Client: The target is a bacterial mRNA interferase: MLRGEIYWADLNPVVGSEIAKIRPVLIVSNDINNEYGSTITVLPITSSTAKVYPFEVRLLSSEGGLKSESKIKANQVRTIDKLRIRSRLGAIAKSRMEEVNRALLIHLALV
The starting minibinder is: GEEEEAERAIGANGPLAKEDAEEDDRMFLAQKRWLLRYLRKVASSGSSSPAALSAVVSPTEATQARIYGEFVLRELLQ

Structure prediction before any mutation:
Amino acid sequence: MLRGEIYWADLNPVVGSEIAKIRPVLIVSNDINNEYGSTITVLPITSSTAKVYPFEVRLLSSEGGLKSESKIKANQVRTIDKLRIRSRLGAIAKSRMEEVNRALLIHLALV
Amino acid sequence: GEEEEAERAIGANGPLAKEDAEEDDRMFLAQKRWLLRYLRKVASSGSSSPAALSAVVSPTEATQARIYGEFVLRELLQ
């Protein structure tokens, strides 16, 4: 598992407005953690793209192994157990990861 | 199987996309309210000077207001 890869993940159970169910997720934790840690930090992905907030990144259909236009939701950043990770869908380009980095900074008020 | 069922659920017309769209609509209303509160705070300062503005809002808050304000205006104009 590497930063910038997209996997299916089981996000159940959840509380309140947390994103639920089996969904594509983007890995955003550093690769030292990804290799040696028991947990991994991810961003959920949705195909609801009518609005794309400043803390979200639009993905084209076929990016990262996705079948429809989607968006990455940095406001739903979550650290999960690696056991929740299922099959690999693909990866996004490094230039797209730069957009994800900025979305995280916006969400966390680091800019 | 489980992946095929998940593919349908996350599709543009699936139940998860509809739930996500409803949350986006609620969030947009909240962001409009926040932006209006921010603009009232800035207007009540009575000045565009950097010193007067910094006494009312932090640099981070001003940057966030610009980013979210530009987004809200773009959505309203489309």

Consultant: Every structure and binding outcome here is predicted rather than measured.

Client: Which direction does binding move with Ile10Phe and Tyr68Phe?

Consultant: Upward, by prediction, so this variant becomes the baseline. In the binder's first helix, Ile10 rests against target Trp8 and Pro24. Phe10 keeps those contacts and a backbone hydrogen bond to target Ser47, and also lies against Ile45, Thr46 and Ser47, suggesting that the ring fills this patch more fully. In helix 4, Phe68 meets target Pro54, Phe55 and Ile106 just as tyrosine does. Neither edit can take sole credit.

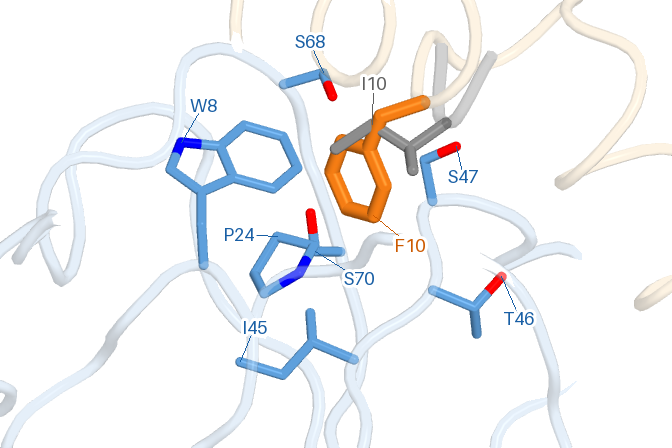
Ile10Phe, with the old side chain gray, the new one orange, and target residues including Trp8, Pro24 and Ile45 blue. Dashes in these pictures mark polar contacts in a single prediction; some don't hold up in repeat predictions, and the text doesn't count them.

Client: What is the expected effect of Phe10Leu, Gly11Lys and Phe68Tyr?

Consultant: They are expected to diminish binding. Binder Leu10 and the neighboring loop residue Lys11 make no lasting target contact, and the backbone hydrogen bonds to target Ser47 disappear. Binder Tyr68 also loses target Ile106. A smaller anchor beside a less flexible loop may unseat this region.

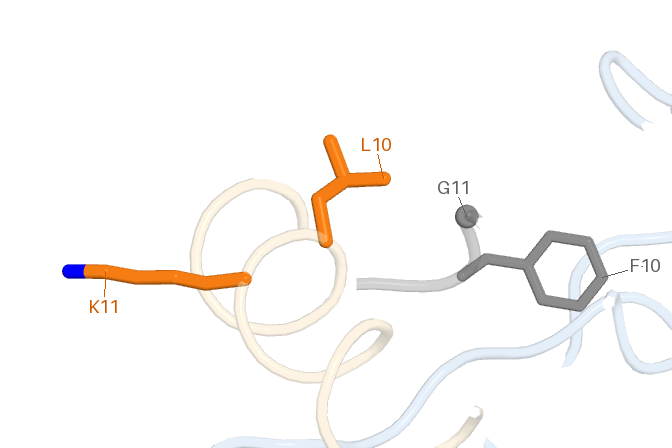
Phe10Leu and Gly11Lys, with the old binder overlaid on the new pose and no target residue near enough to draw.

Client: How does the variant with Asp20Gln, Phe71Met and Glu75Tyr stack up against the baseline?

Consultant: Far behind it in predicted binding. In helix 2, neutral Gln20 gives up aspartate's salt bridge to target Arg23 and hydrogen bond to Thr46. In helix 4, Met71 retains target Tyr53 and Pro54 but loses Val52. Binder Tyr75 gains contact with target Lys51 and a hydrogen bond to the Val52 backbone, apparently too little to compensate.

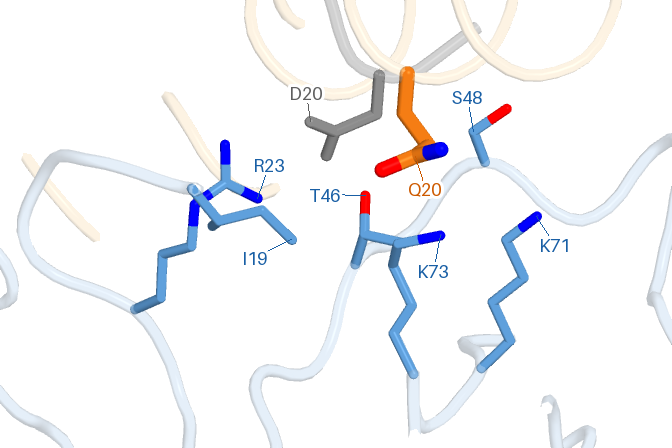
Asp20Gln among target Arg23, Thr46, Ser48, Lys71 and Lys73.

Client: Do Ala17Gln and Phe28Ile strengthen the binder's hold?

Consultant: No, predicted binding gets much weaker. Both helix 2 edits add contacts: Gln17 reaches target Ser47 and Ser48, which alanine only grazes, and Ile28 leans on target Tyr53 as well as Lys51. However, binder Gly11 and Ala12 lose their backbone hydrogen bonds to target Ser47. The longer glutamine may displace that loop.

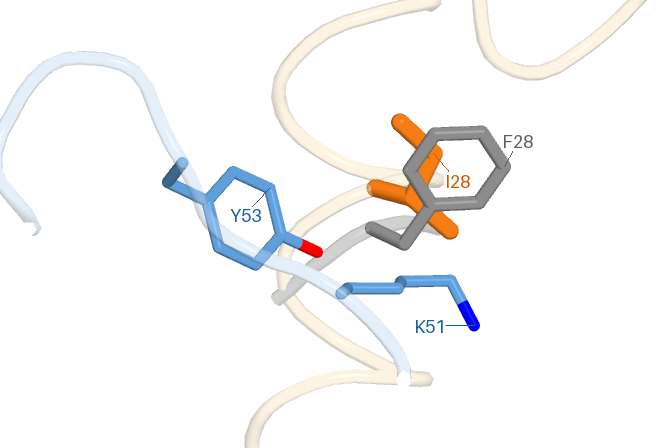
Phe28Ile beside target Lys51 and Tyr53.

Client: Do Glu7Ala, Phe10Glu and Phe68Tyr help or hurt?

Consultant: They hurt, according to the prediction. Binder Ala7 trades target Trp8 and a salt bridge with Lys67 for Ile22, while binder Tyr68 keeps the same partners. Glu10 holds none of the ring's target contacts, plausibly because a charged group suits that largely nonpolar patch poorly.

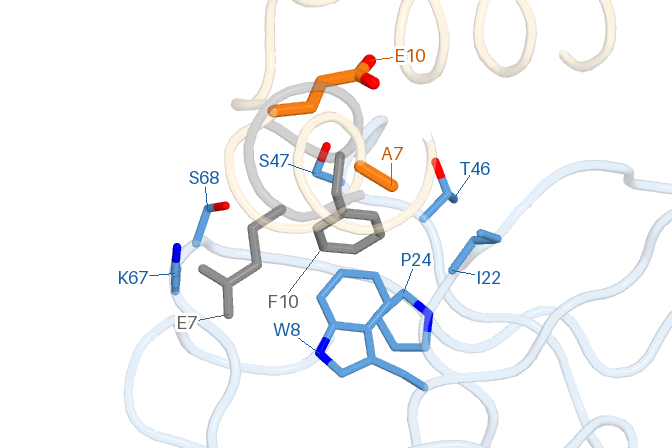
Phe10Glu and Glu7Ala with target Trp8, Ile22, Pro24 and Lys67.

Client: Evaluate Glu7Gln with Glu75Pro against the baseline.

Consultant: This variant is predicted to underperform it by a wide margin. Binder Gln7 stays on target Trp8 but loses the Lys67 salt bridge. Binder Glu75 hardly reaches the target, yet proline there could distort helix 4. That would fit binder Thr63 and Gln64 losing their contacts with target Val111.

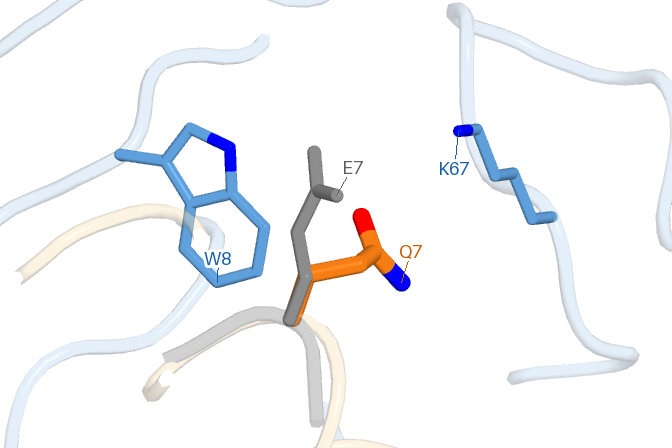
Glu7Gln beside target Trp8 and Lys67.

Client: Which way does binding move with Glu2Gln, Asp20Glu and Phe71Val?

Consultant: Sharply downward in the prediction, which yields no reliable bound arrangement, so the new contacts are unknown. In the baseline, binder Glu2 touches target Ile22, Asp20 pairs with target Arg23, and Phe71 covers target Val52 through Pro54. Glutamate keeps the charge but adds length, and valine offers less surface than a ring; either could matter.

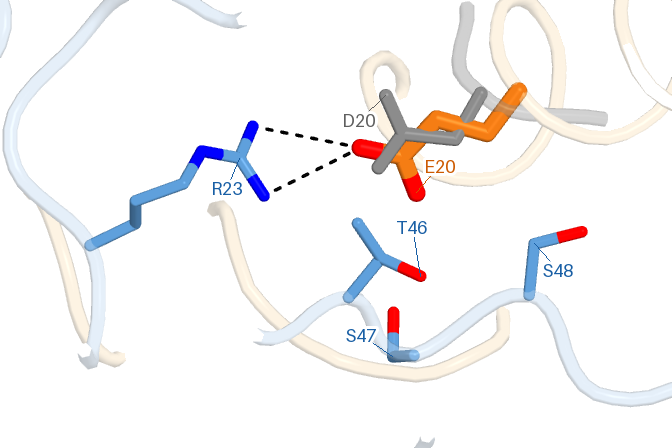
Asp20Glu with target Arg23, Thr46, Ser47 and Ser48.

Client: Briefly, what should I expect from Ala17Gln, Asp20Asn and Thr63Phe?

Consultant: Greatly diminished binding is expected. Binder Asn20 is about the size of aspartate but uncharged, and loses the salt bridge to target Arg23 and hydrogen bond to Thr46. With Gln17 present, the binder's loop again lets go of target Ser47. In helix 4, Phe63 simply keeps threonine's contact with target Val111.

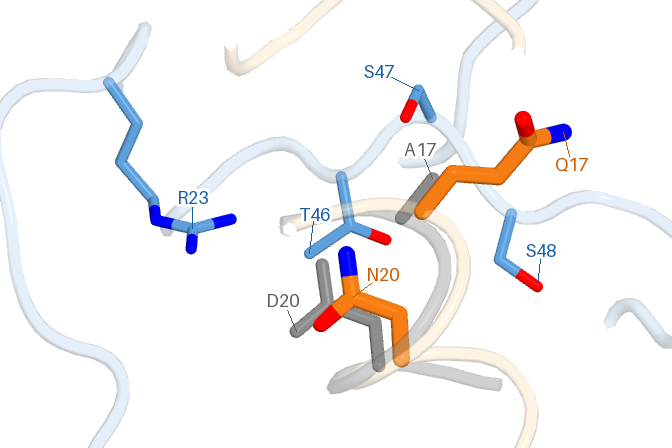
Asp20Asn and Ala17Gln near target Arg23, Thr46, Ser47 and Ser48.

Client: How do Glu23Tyr, Asp24Phe and Phe71Ala compare with the baseline?

Consultant: They are predicted to fall far behind, with no dependable placement on the target. Binder Glu23 is peripheral, but Asp24, in helix 2, forms salt bridges with target Lys71 and Lys73, which phenylalanine cannot do. Binder Ala71 also lacks the ring that covers target Val52 through Pro54. Both are plausible causes.

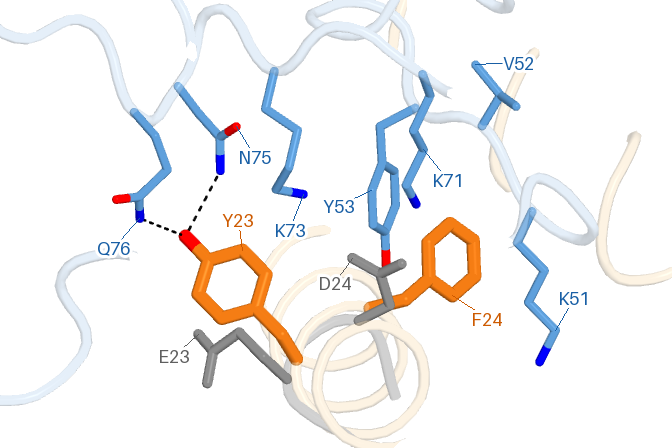
Asp24Phe and Glu23Tyr with target Tyr53, Lys71 and Lys73.

Client: Do Phe10Glu, Leu16Tyr and Asp25Glu tighten the binder's grip?

Consultant: No, modelled binding gets weaker. Binder Glu10 finds a salt bridge with target Arg23 but leaves Trp8, Ile45 and Thr46. In helix 2, Tyr16 keeps leucine's partners, target Lys21 and Arg23, while Glu25 loses the salt bridge to target Lys51. The new charge pair seems not to repay these losses.

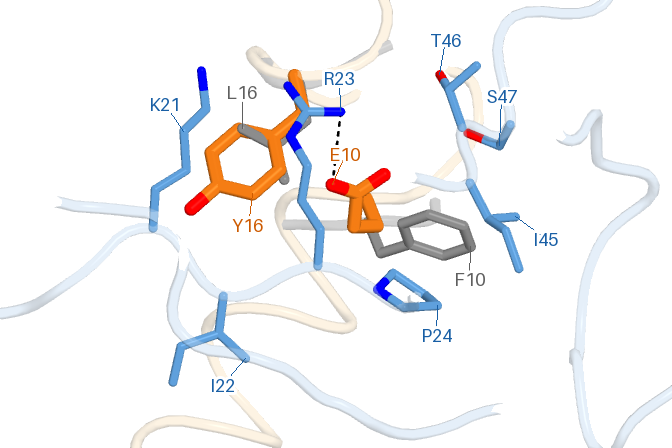
Phe10Glu and Leu16Tyr near target Lys21, Arg23 and Pro24.

Client: Does Glu3Ile with Met27Arg help or hurt?

Consultant: It helps predicted binding, and both edits enter the baseline. In helix 1, Ile3 exchanges hydrogen bonds to target Ser87 for contact with Trp8 and Arg86, probably extending the nonpolar cover there. In helix 2, Arg27 lies against target Tyr53 and Phe55 as methionine does, but its positive charge may favor those rings. Their contributions cannot be separated.

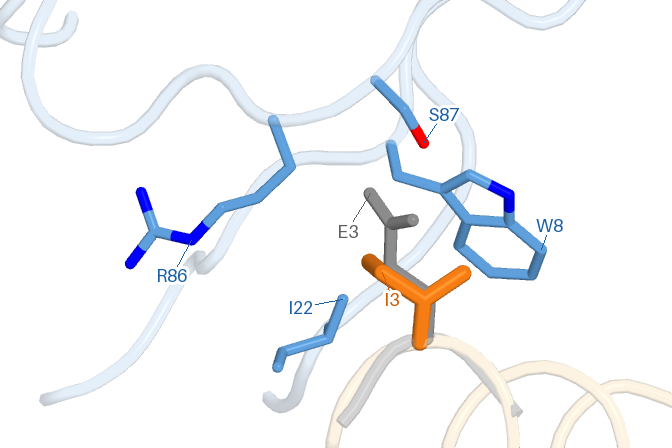
Glu3Ile among target Trp8, Ile22, Arg86 and Ser87.

Client: Assess Phe10Glu, Arg27Met and Phe28Met against that baseline.

Consultant: The variant is expected to underperform it badly. Binder Glu10 again pairs with target Arg23 while surrendering much of the ring's patch, including target Trp8, Ile45 and Leu66. Binder Met27 keeps the same partners, and Met28 adds side-chain contact with target Tyr53. Lost nonpolar burial at position 10 is a likely contributor.

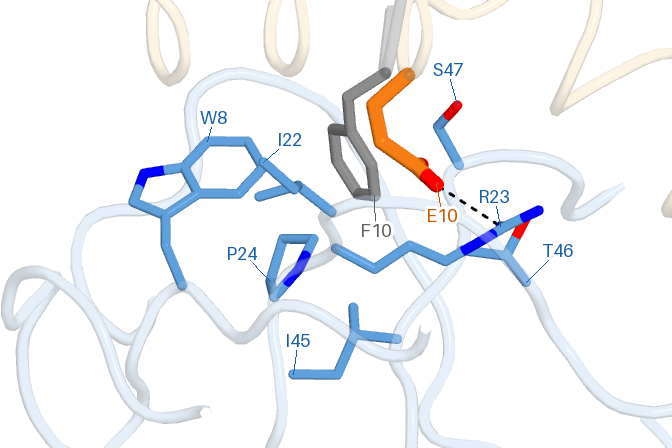
Phe10Glu with target Trp8, Arg23, Pro24 and Ile45.

Client: Where does binding go with Phe10Asp and Phe71Leu?

Consultant: Steeply downward, as computed. Binder Asp10 retains only the backbone hydrogen bond to target Ser47. Binder Leu71 still meets target Tyr53 but misses Val52 and Pro54. Removing both rings probably leaves two separate patches poorly covered.

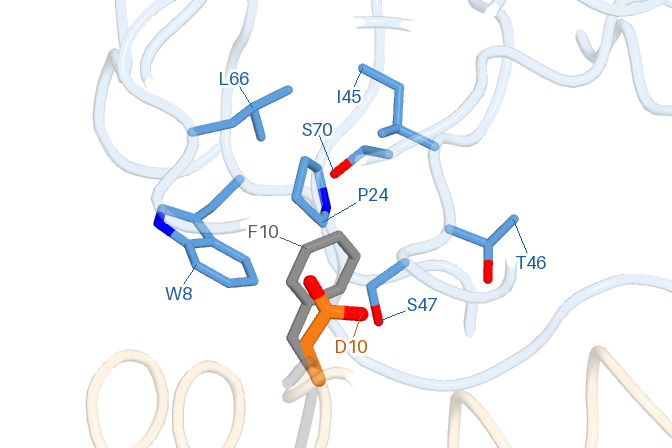
Phe10Asp with target Trp8, Pro24, Ile45, Ser47 and Leu66.

Client: For my report, what is the expected effect of Ala6Glu, Arg27Met and Trp34Phe?

Consultant: They are expected to reduce binding. Binder Glu6 still touches target Trp8 and Ile22, Met27 still touches target Tyr53 and Phe55, and position 34, in helix 2, has no stable target contact either way. Those contacts don't explain the drop, although binder Glu2 and Ile3 lose target Ile22 and Arg86 respectively, hinting that helix 1 shifts.

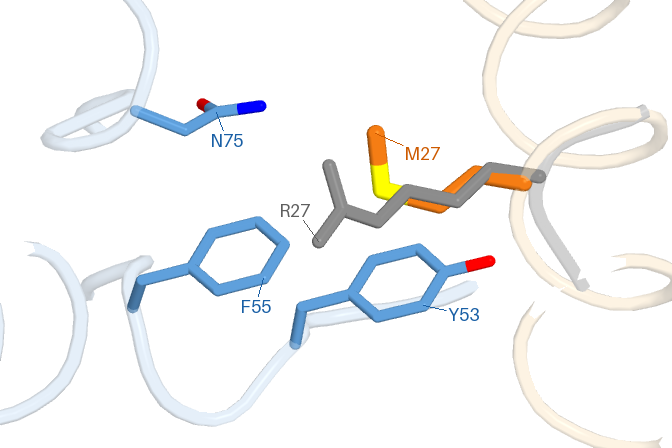
Arg27Met beside target Tyr53, Phe55 and Asn75.

Client: How does Leu16Met with Asp24Tyr stack up?

Consultant: Far behind the baseline, by prediction. Binder Tyr24 keeps target Tyr53 and gains Lys51, but forfeits the salt bridges to Lys71 and Lys73. Binder Met16 comes away from the target, and Asp20 loses its pairing with target Arg23. A bulky ring replacing a small acid may disturb much of helix 2's fit.

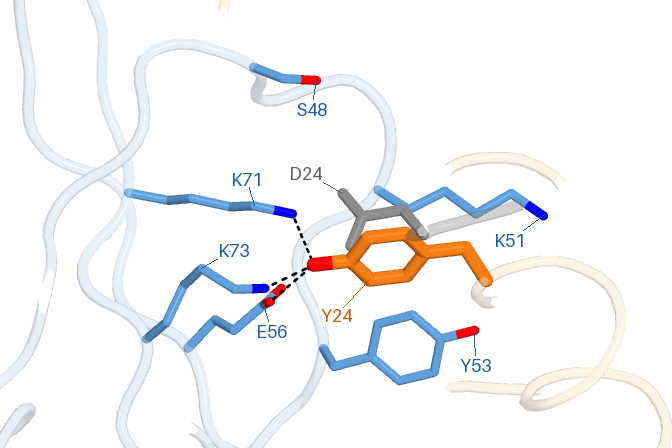
Asp24Tyr among target Lys51, Tyr53, Lys71 and Lys73.

Client: Do Glu7Ala, Gly11Asp and Leu16Thr strengthen the hold on the target?

Consultant: Yes, predicted binding strengthens, and all three join the baseline. The edited positions themselves shed contacts: Ala7 keeps target Trp8 without the Lys67 salt bridge, Asp11 loses the backbone hydrogen bond to target Ser47, and Thr16 keeps target Lys21 but not Arg23. However, binder Glu19 gains a salt bridge with target Lys21. The smaller threonine may allow that pairing, though the cause is uncertain.

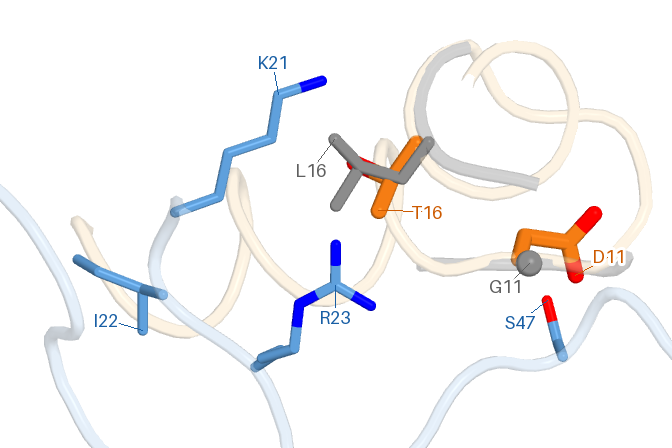
Leu16Thr and Gly11Asp near target Lys21, Ile22, Arg23 and Ser47.

Client: Do Asp11Glu and Arg27Tyr help or hurt?

Consultant: They hurt modelled binding. Binder Glu11 only brushes target Ser47, like aspartate, and Tyr27 stays against target Tyr53 and Phe55. The contacts offer no explanation, though losing the positive charge beside those rings could count.

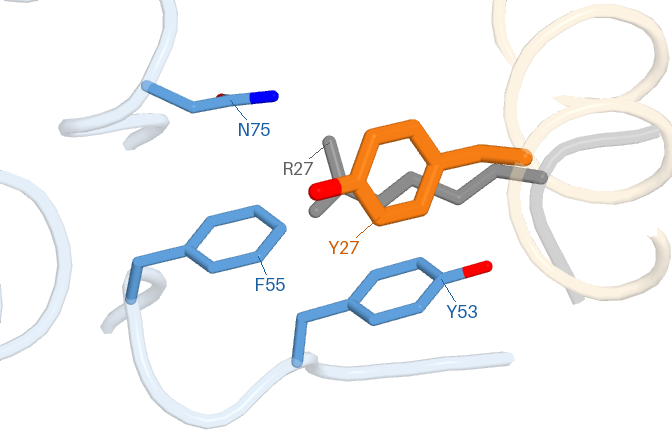
Arg27Tyr beside target Tyr53, Phe55 and Asn75.

Client: Evaluate Ala6Thr with Arg27Gln against the baseline.

Consultant: It is predicted to underperform substantially. Both positions keep their partners, and binder Gln27 even adds a hydrogen bond to target Asn75. But binder Glu2 loses target Ile22 and its Arg86 salt bridge, and Ile3 leaves target Trp8. Branched threonine may crowd helix 1, and arginine's charge may again be missed.

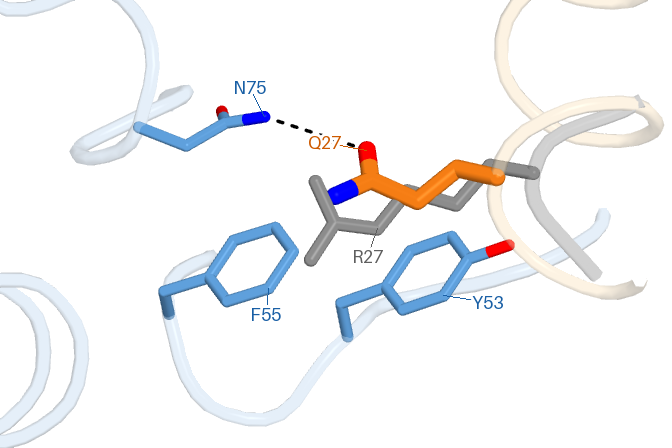
Arg27Gln beside target Tyr53, Phe55 and Asn75.

Client: Which design comes out best overall?

Consultant: The one carrying Glu3Ile, Glu7Ala, Ile10Phe, Gly11Asp, Leu16Thr, Met27Arg and Tyr68Phe. It is predicted to bind far better than the start, with a confidently modelled interface.

Its sequence is: GEIEEAARAFDANGPTAKEDAEEDDRRFLAQKRWLLRYLRKVASSGSSSPAALSAVVSPTEATQARIFGEFVLRELLQ

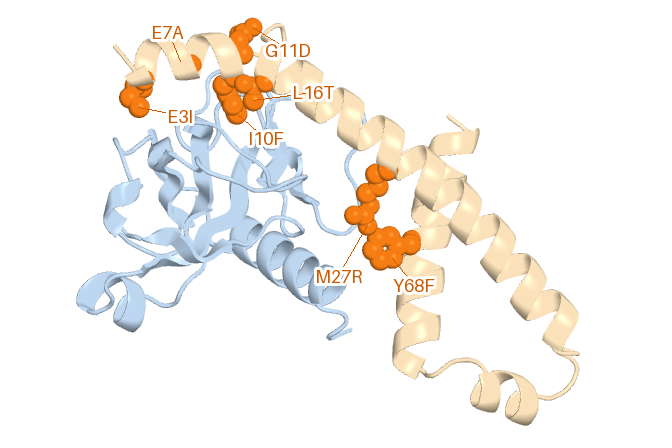
The final complex, with the target pale blue, the binder pale orange and side chains that differ from the start as orange spheres.

Client: What does this target want from a binder?

Consultant: The predictions favor nonpolar contacts on either side of a charged center. On helix 1, they favor Phe10 against target Trp8, Pro24 and Ile45, with Ile3 and small alanines at 6 and 7 around the same tryptophan. On helix 4, Ile67, Phe68 and Phe71 cover target Val52 through Phe55 and Ile106, while Gln64 hydrogen bonds to the target's backbone.

On helix 2, they favor short acids: Asp20 for target Arg23, Asp24 for target Lys71 and Lys73, and Asp25 for target Lys51. Binder Glu19 pairs with target Lys21, Arg27 lies against target Tyr53 and Phe55, and Phe28 rests on target Lys51.

Because every variant combines edits, individual preferences remain inferences. Still, the predictions argue against replacing binder Phe10, Asp20, Asp24, Arg27 or Phe71, enlarging Ala6 or Ala17, or putting proline in helix 4. They also discourage adding a local contact at the expense of the central salt bridges or binder Ala12's backbone hydrogen bond to target Ser47.